Target, ribosomal silencing factor RsfS from bacteria: MTEEDAYKTARQVVEYALTKKAQDIWLMHIGHLSSIADYFVICQGDSEVQVRAIADAIVDGMQDEGVQVWHREGYDYLHWVLLDYVDVVVHVFHKDTRPFYGLERLWGDAEKEIFSE

Starting binder, a nanobody (VHH): QLQLVETGGGLVKPGGSLRLSCVVSGFTVRGHFMAWVRQAPGKELEWVSTIMQLAGVTYYEDSVRGRFTISTDNAKNTLYLQMSSLKPEDTAVYYCARARGPPPDDYDGFDPWGQGTQVTVSS

Backbone model:
């Protein structure tokens, strides 16, 4: 997957997250800082139910685009759900958990785009 | 058939160093929360460190912060614990395990576990 293809994937993830009113969506360009991924998409929901709805909307929507999630983590507790799309890693946090782990601060040197509403 | 195999334990003098390894088969370390947990003789389990490579995060119990380093080698599907400045109170059996999430976590959710490797710090 090229970096342009990874960016397109990340933007599609943002669109599906918005369909479930995910808040404070950060699209972060990690690829220049680390080999972990090209992009992180970080967002939050207000409740465990909303976190599940956001994660499901992303997985189902990306599957309709022909993009299969490689690995999913965190569904048991719904406070930090990770969706591994290889070059794009999606982080869906419960609002109470996101500031505690502070991934945005950890990756503070990354270029970013922020989406709301 | 998930399997975790720890190696690298042994006897070391105070101030010494050891590197523990945990070779994983049946799943990838990259995509999971992986933890080290220890049990001293006659004591309860004590969480030591957790890594989630996919997020680029590591966590340490306060008494080991600055002395222990958790890491992975994704090509070898292996989890490591580099221990330095070892103290007699670090004497324990060290287990690697797959956790459900970031710390704090409930040990009931850890699955699978390795069989453990003994670390003894003594003069």
């Amino acid at each position: 997957m090229t970096e342009e293809d990874a960016y397109k994937t990340a933007r599609q993830v943002v669109e599906y997250a918005l369909t479930k009113k995910a808040q404070d969506i950060w699209l972060m360009h990690i690829g220049h800082l680390s080999s972990i991924a090209d992009y992180f998409v970080i967002c939050q929901g207000d409740s465990e139910v909303q976190v599940r709805a956001i994660a499901d909307a992303i997985v189902d929507g990306m599957q309709d685009e022909g993009v299969q999630v490689w690995h999913r983590e965190g569904y048991d507790y719904l406070h930090w759900v990770l969706l591994d799309y290889v070059d794009v890693v999606v982080h869906v946090f419960h609002k109470d958990t996101r500031p505690f782990y502070g991934l945005e601060r950890l990756w503070g040197d990354a270029e970013k785009e922020i989406f709301s509403e | 058939q998930l399997q975790l195999v720890e190696t690298g334990g042994g006897l070391v003098k105070p101030g010494g160093s050891l590197r523990l390894s945990c070779v994983v088969s049946g799943f990838t370390v990259r995509g999971h929360f992986m933890a080290w947990v220890r049990q001293a003789p006659g004591k309860e389990l004590e969480w030591v460190s957790t890594i989630m490579q996919l997020a680029g995060v590591t966590y340490y119990e306060d008494s080991v912060r600055g002395r222990f380093t958790i890491s992975t080698d994704n090509a070898k599907n292996t989890l490591y614990l580099q221990m330095s400045s070892l103290k007699p109170e670090d004497t324990a059996v060290y287990y690697c395990a797959r956790a459900r999430g970031p710390p704090p976590d409930d040990y009931d959710g850890f699955d699978p576990w390795g069989q453990g490797t003994q670390v003894t710090v003594s003069s």

The site on RsfS combines strand residues (including H71, E73, W80, L82, D84 and V89), helical residues (Y101, L103, L106 and W107) and loop residues such as I36, D76, Y77 and V86. The starting binder meets it through R30, G31 and F33 in CDR1, M52, L54 and A55 in CDR2, and P102 in CDR3. Numbering is sequential along each chain and follows no antibody scheme.

All structures and binding outcomes here are computed, and none has been checked by experiment. Each variant is made from and compared with the current lead, initially the starting binder.

How does the V57->Y variant stack up against the current lead on predicted binding?

Result: Ahead of it, and it becomes the lead. In CDR2, valine only grazes target W80, L103 and L106, whereas tyrosine rests against W80 and Y101. The larger ring probably reaches aromatic surface that valine leaves uncovered.

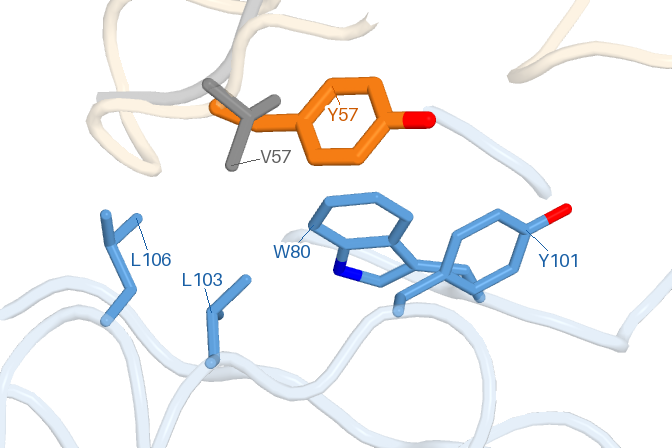
V57->Y, with the old side chain in gray, the new one in orange, and target W80, Y101, L103 and L106 in blue. Dashes in these pictures mark polar contacts in a single prediction; the discussion ignores those that don't recur across predictions.

How is M52->V expected to fare against the target?

Result: It fares better in the prediction and is kept. This CDR2 side chain trades target L82 for W80. Binder Y57 leaves W80 for target L103 and L106, and binder Y59 reaches target Y101. A compact residue may let its neighbors settle against the helical surface.

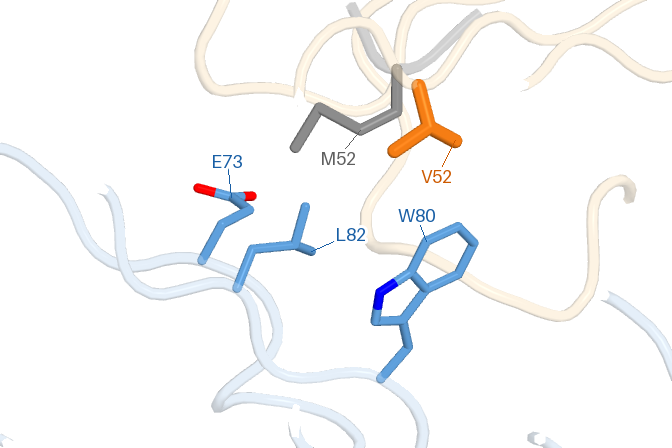
M52->V beside target E73, W80 and L82.

What is the expected binding outcome of F33->R relative to the current lead?

Result: Likely impaired. The CDR1 phenylalanine lies against target E73, W80 and L82. Arginine forms a salt bridge with E73 and a hydrogen bond to the W80 backbone, but binder Y57, Y59 and P102 each lose some packing. The polar gains apparently cannot replace the nonpolar fit.

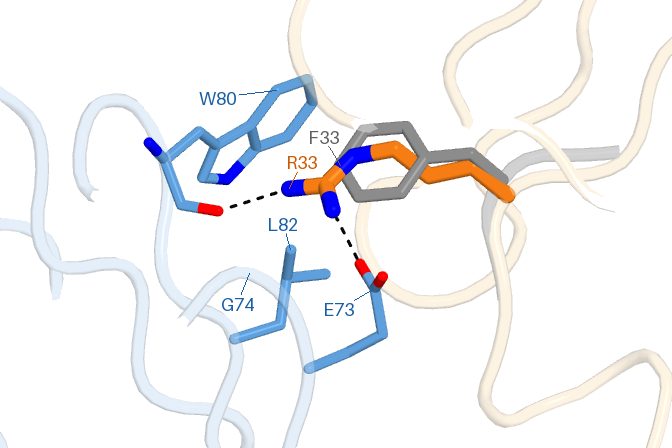
F33->R with target E73, G74, W80 and L82.

Is the G31->R variant predicted to gain or lose affinity?

Result: It loses a great deal of predicted affinity. Arginine keeps this CDR1 position's backbone hydrogen bond to target H71 and adds contact with W70 and H71. However, the binder shifts, and its R30 loses the salt bridge to target D84 and the hydrogen bond to V86. Bulk here seems to displace the loop.

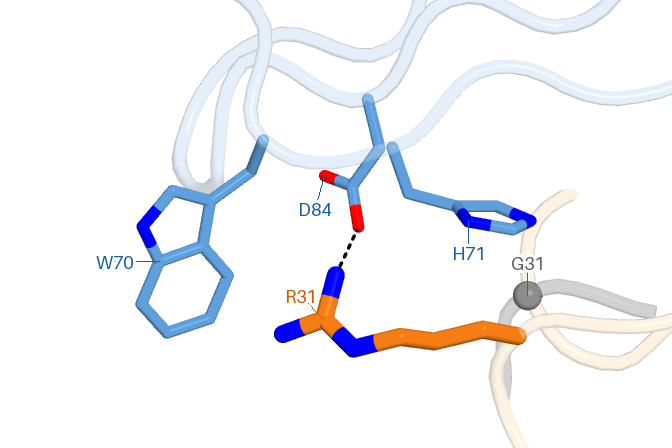
G31->R near target W70, H71 and D84.

Is modeled binding increased, decreased or unchanged by Y57->V?

Result: Greatly decreased. Restoring valine keeps contact with target L106 but gives up Y101 and L103, suggesting that it is too short for this patch. In CDR3, R100 also loses its salt bridge to target D76, and binder D106 its hydrogen bond to target Y77.

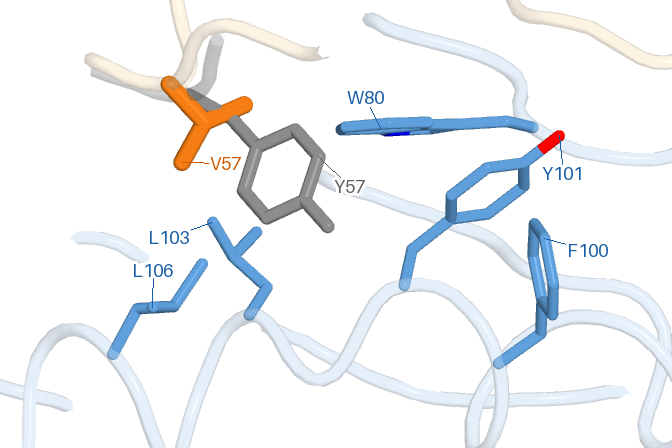
Y57->V among target W80, F100, Y101, L103 and L106.

In which direction is G56->T predicted to shift affinity?

Result: Downward; affinity likely drops sharply. The CDR2 glycine hardly meets target I36, L106 and W107. Threonine presses against I36 and W107, but neighboring binder A55 loses its backbone hydrogen bond to target W107. That bond may depend on glycine's small size or flexibility.

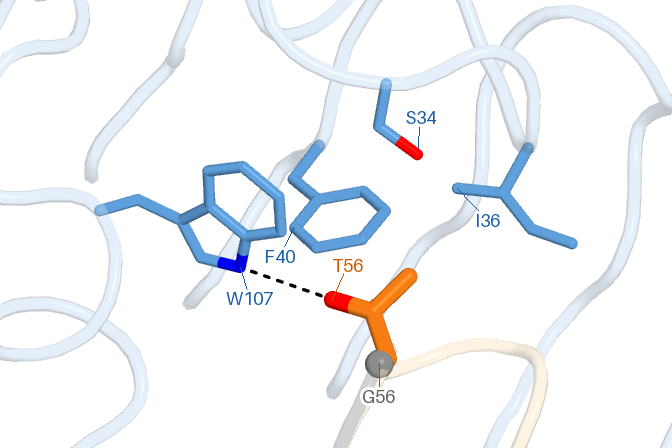
G56->T with target S34, I36, F40 and W107.

Where does H32->T stand against the current lead on predicted binding?

Result: Roughly level, so H32 stays. Either side chain at this CDR1 position rests on target E73, which may explain the tolerance. Binder R98 gains a salt bridge to E73 without a clear benefit.

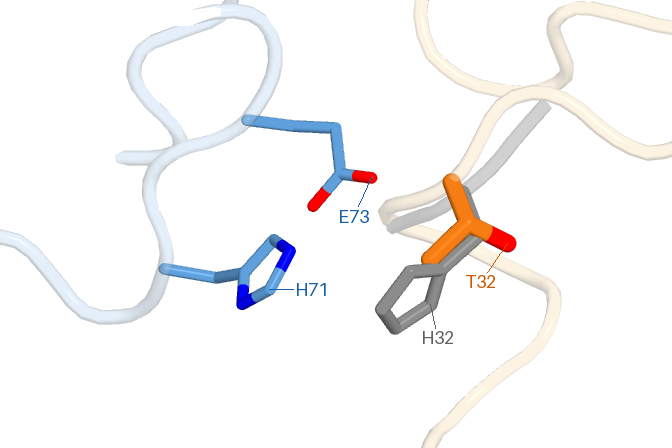
H32->T beside target H71 and E73.

How does the R30->G variant fare in the model compared with the current lead?

Result: It fares far worse. The CDR1 arginine forms a salt bridge with target D84 and hydrogen bonds to the backbones of I36 and V86, while glycine makes no lasting contact. Arginine's long reach and positive, hydrogen-donating tip appear well matched to this cluster of oxygens.

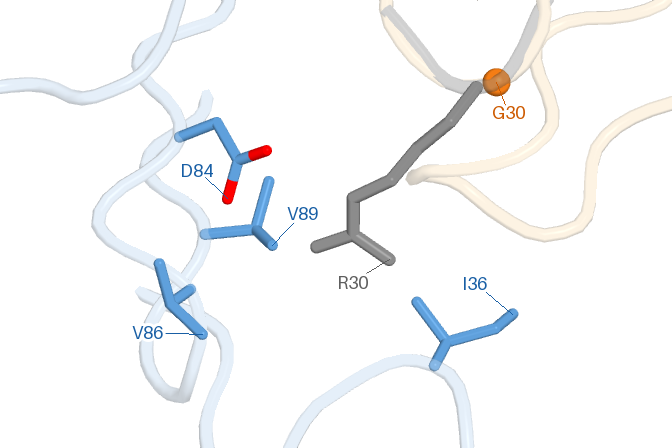
R30->G with target I36, D84, V86 and V89.

What binding outcome is expected from G56->P?

Result: Likely severely impaired. Like threonine, proline adds contact with target I36 and W107. Binder Y57 loses target L106, and binder D106 loses its hydrogen bond to target Y77. Both replacements suggest that CDR2 needs the clearance or backbone freedom of glycine here.

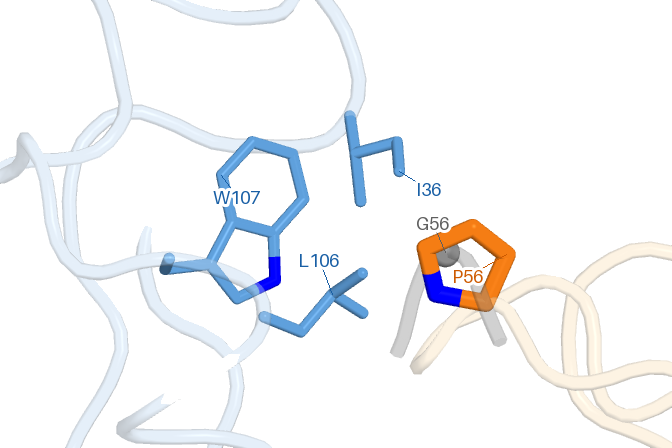
G56->P near target I36, L106 and W107.

Does G31->L gain or lose computed affinity for the target?

Result: It loses affinity in the model. Leucine retains the backbone hydrogen bond to target H71 and leans on that residue, but binder R30 loses its bonds to target I36, D84 and V86. As with arginine, a side chain at position 31 seems to come at its neighbor's expense.

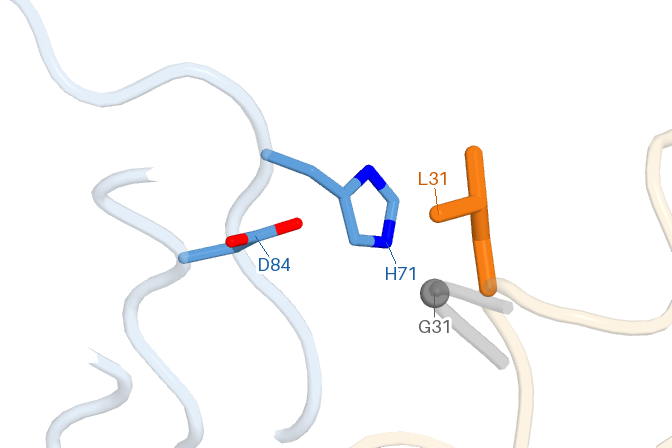
G31->L beside target H71 and D84.

Would you classify predicted binding after V52->Y as increased, decreased or unchanged?

Result: Decreased, by a wide margin. Valine sits against target W80, but the tyrosine variant cannot be placed reliably on the target, so there are no new contacts to interpret. Crowding by the large ring is one possibility.

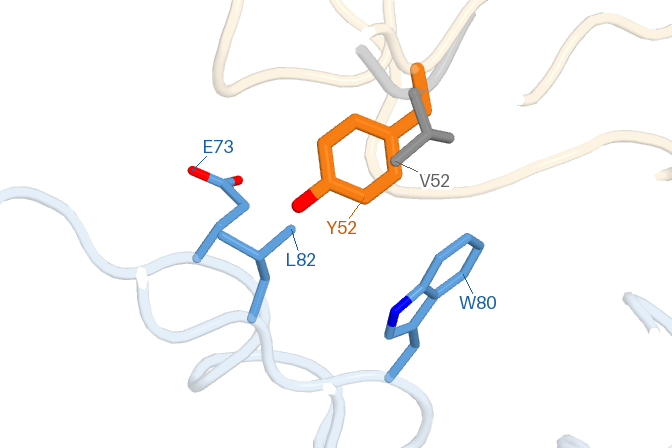
V52->Y with target E73, W80 and L82.

Which way is A55->V expected to move affinity?

Result: Downward; affinity likely falls steeply. The CDR2 alanine nestles against target W80 and L103 while its backbone hydrogen-bonds to W107. With valine, no dependable bound arrangement emerges. The space may admit only a methyl group, though no contacts confirm this.

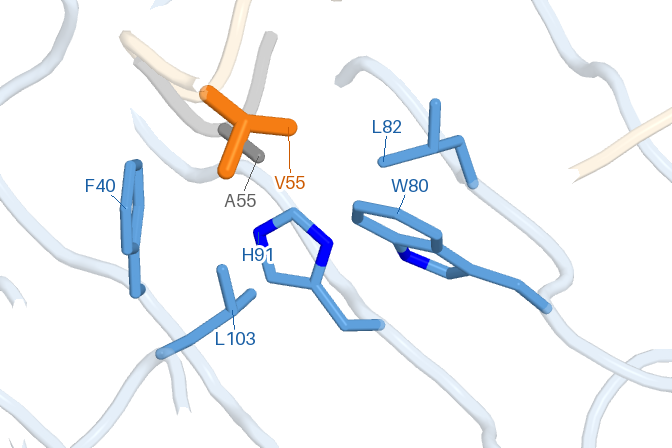
A55->V among target F40, W80, L82, H91 and L103.

How does V52->H stack up against the current lead on modeled binding?

Result: Far behind it. Histidine still meets target W80, but the surroundings rearrange. Binder F33 trades target E73 for Y101, and binder R30 loses its hydrogen bonds to target I36 and V86. Together with methionine and tyrosine, this suggests that position 52 suits a small nonpolar residue.

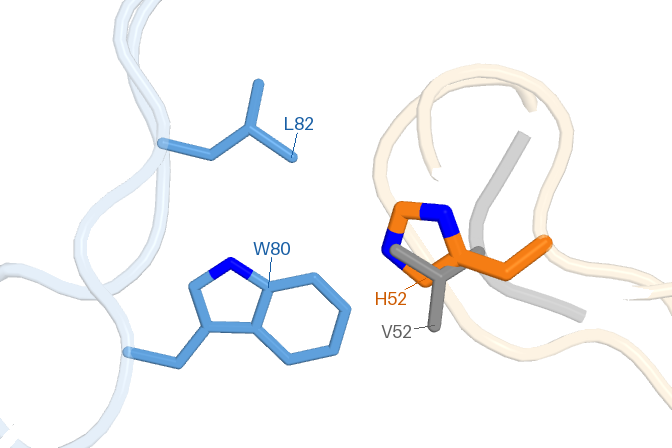
V52->H beside target W80 and L82.

Briefly, how is the Y57->L variant predicted to fare?

Result: It fares worse. Leucine keeps tyrosine's contacts with target Y101, L103 and L106 and adds W80, while binder H32 parts from target E73. The contacts alone do not readily explain the decline; a flat ring may fit this patch better than a branched chain.

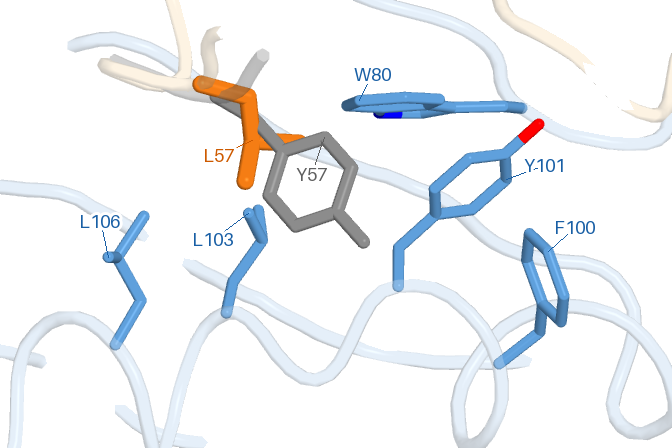
Y57->L with target W80, F100, Y101, L103 and L106.

Relative to the current lead, what is the expected binding outcome of L54->R?

Result: Likely impaired. The CDR2 leucine covers target L82, D84 and V89. Arginine gives up V89, forms a salt bridge with D84 and hydrogen-bonds to the backbones of target I36 and V86. Binder R30 loses those same hydrogen bonds, so the two arginines probably compete for one site.

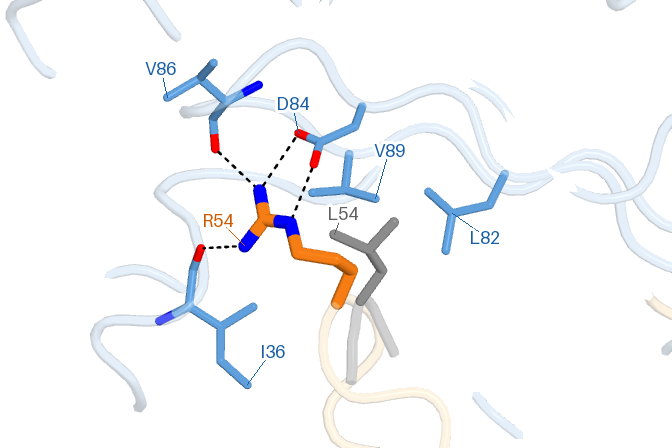
L54->R among target I36, L82, D84, V86 and V89.

Is the G101->K variant expected to gain or lose affinity?

Result: Neither; predicted affinity is about the same, and the substitution is not kept. The CDR3 glycine only brushes target Y77, whereas lysine lies against it. Changes elsewhere may cancel: binder P103 gains a backbone hydrogen bond to target Y101, for example, while binder H32 and F33 lose packing.

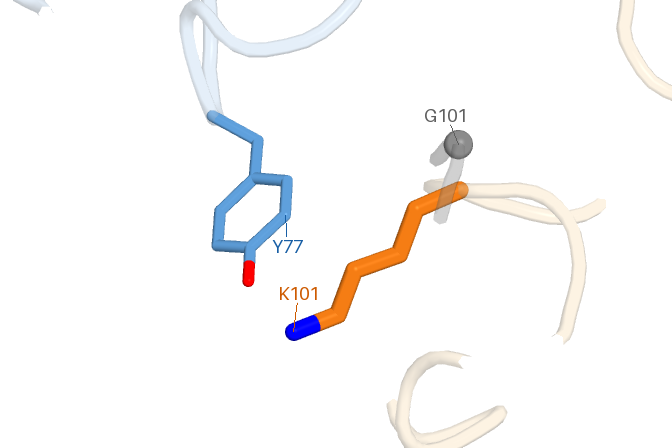
G101->K beside target Y77.

Does L54->Y leave computed binding increased, decreased or unchanged?

Result: Greatly decreased. Tyrosine keeps leucine's partners, reaches target H71 and hydrogen-bonds to D84. Yet binder R30 loses its bond to target V86, and binder F33 loses target L82. Like arginine, the larger residue seems to intrude on CDR1.

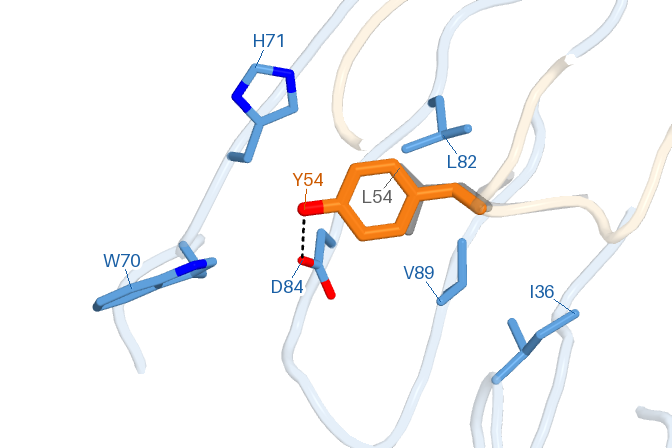
L54->Y with target H71, L82, D84 and V89.

In which direction does Y57->F shift predicted affinity?

Result: Upward; affinity likely rises, and this variant becomes the lead. Phenylalanine holds target Y101, L103 and L106 and adds W80, while binder D106 gains packing against target Y77. Removing the hydroxyl plausibly lets the ring sit more snugly in this nonpolar patch.

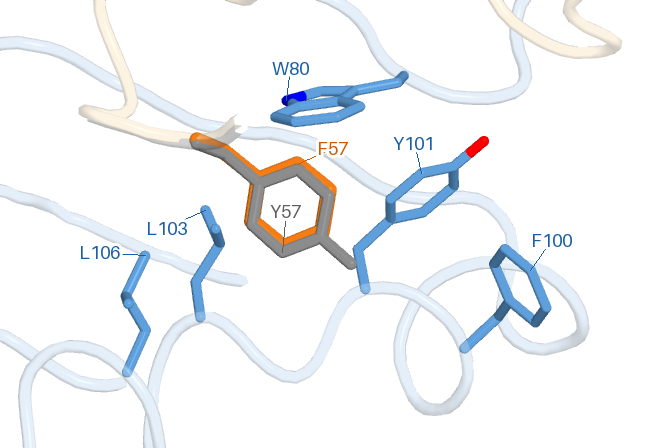
Y57->F among target W80, F100, Y101, L103 and L106.

How does Y59->W compare with the current lead on predicted binding?

Result: Behind it. The CDR2 tyrosine both rests on target Y101 and hydrogen-bonds to it. Tryptophan touches target W80 and Y101 but lacks that bond, and binder V52 and F57 both lose W80. The bigger ring appears to displace its neighbors.

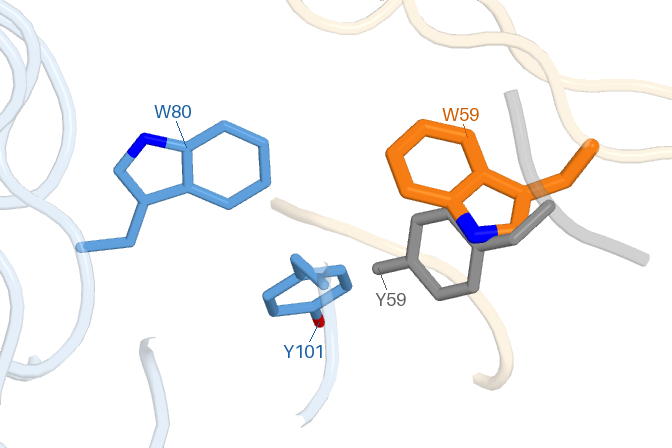
Y59->W beside target W80 and Y101.

The best design overall is M52->V + V57->F, predicted to bind far better than the starting nanobody, with a confidently modeled interface.

Final sequence: QLQLVETGGGLVKPGGSLRLSCVVSGFTVRGHFMAWVRQAPGKELEWVSTIVQLAGFTYYEDSVRGRFTISTDNAKNTLYLQMSSLKPEDTAVYYCARARGPPPDDYDGFDPWGQGTQVTVSS

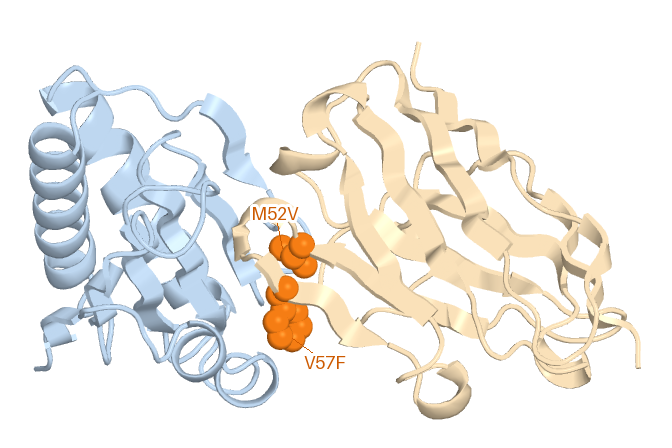
The final complex, with the target in pale blue, the binder in pale orange, and the side chains changed by M52->V + V57->F as orange spheres.

The predictions favor a binder that fits closely around target W80 and the adjoining nonpolar surface. In CDR2, that means an aromatic ring at 57, preferably phenylalanine, to span target W80, Y101, L103 and L106. It also means compact valine at 52, leucine at 54, alanine at 55, glycine at 56, and tyrosine at 59 to hydrogen-bond with target Y101.

In CDR1, they favor arginine at 30 for target D84 and the nearby backbone, glycine at 31, and phenylalanine at 33. Binder positions 32 and 101 tolerate the substitutions tried. In CDR3, R100, P102 and D106 meet target D76, Y77, W80 and Y101, though no variant tests their preferences.

The predictions argue against removing the arginine at 30, adding side chains at 31 or 56, enlarging 52, 54, 55 or 59, and giving up the rings at 33 or 57. On this target, a new contact or salt bridge is seldom expected to help when it costs a neighbor its own.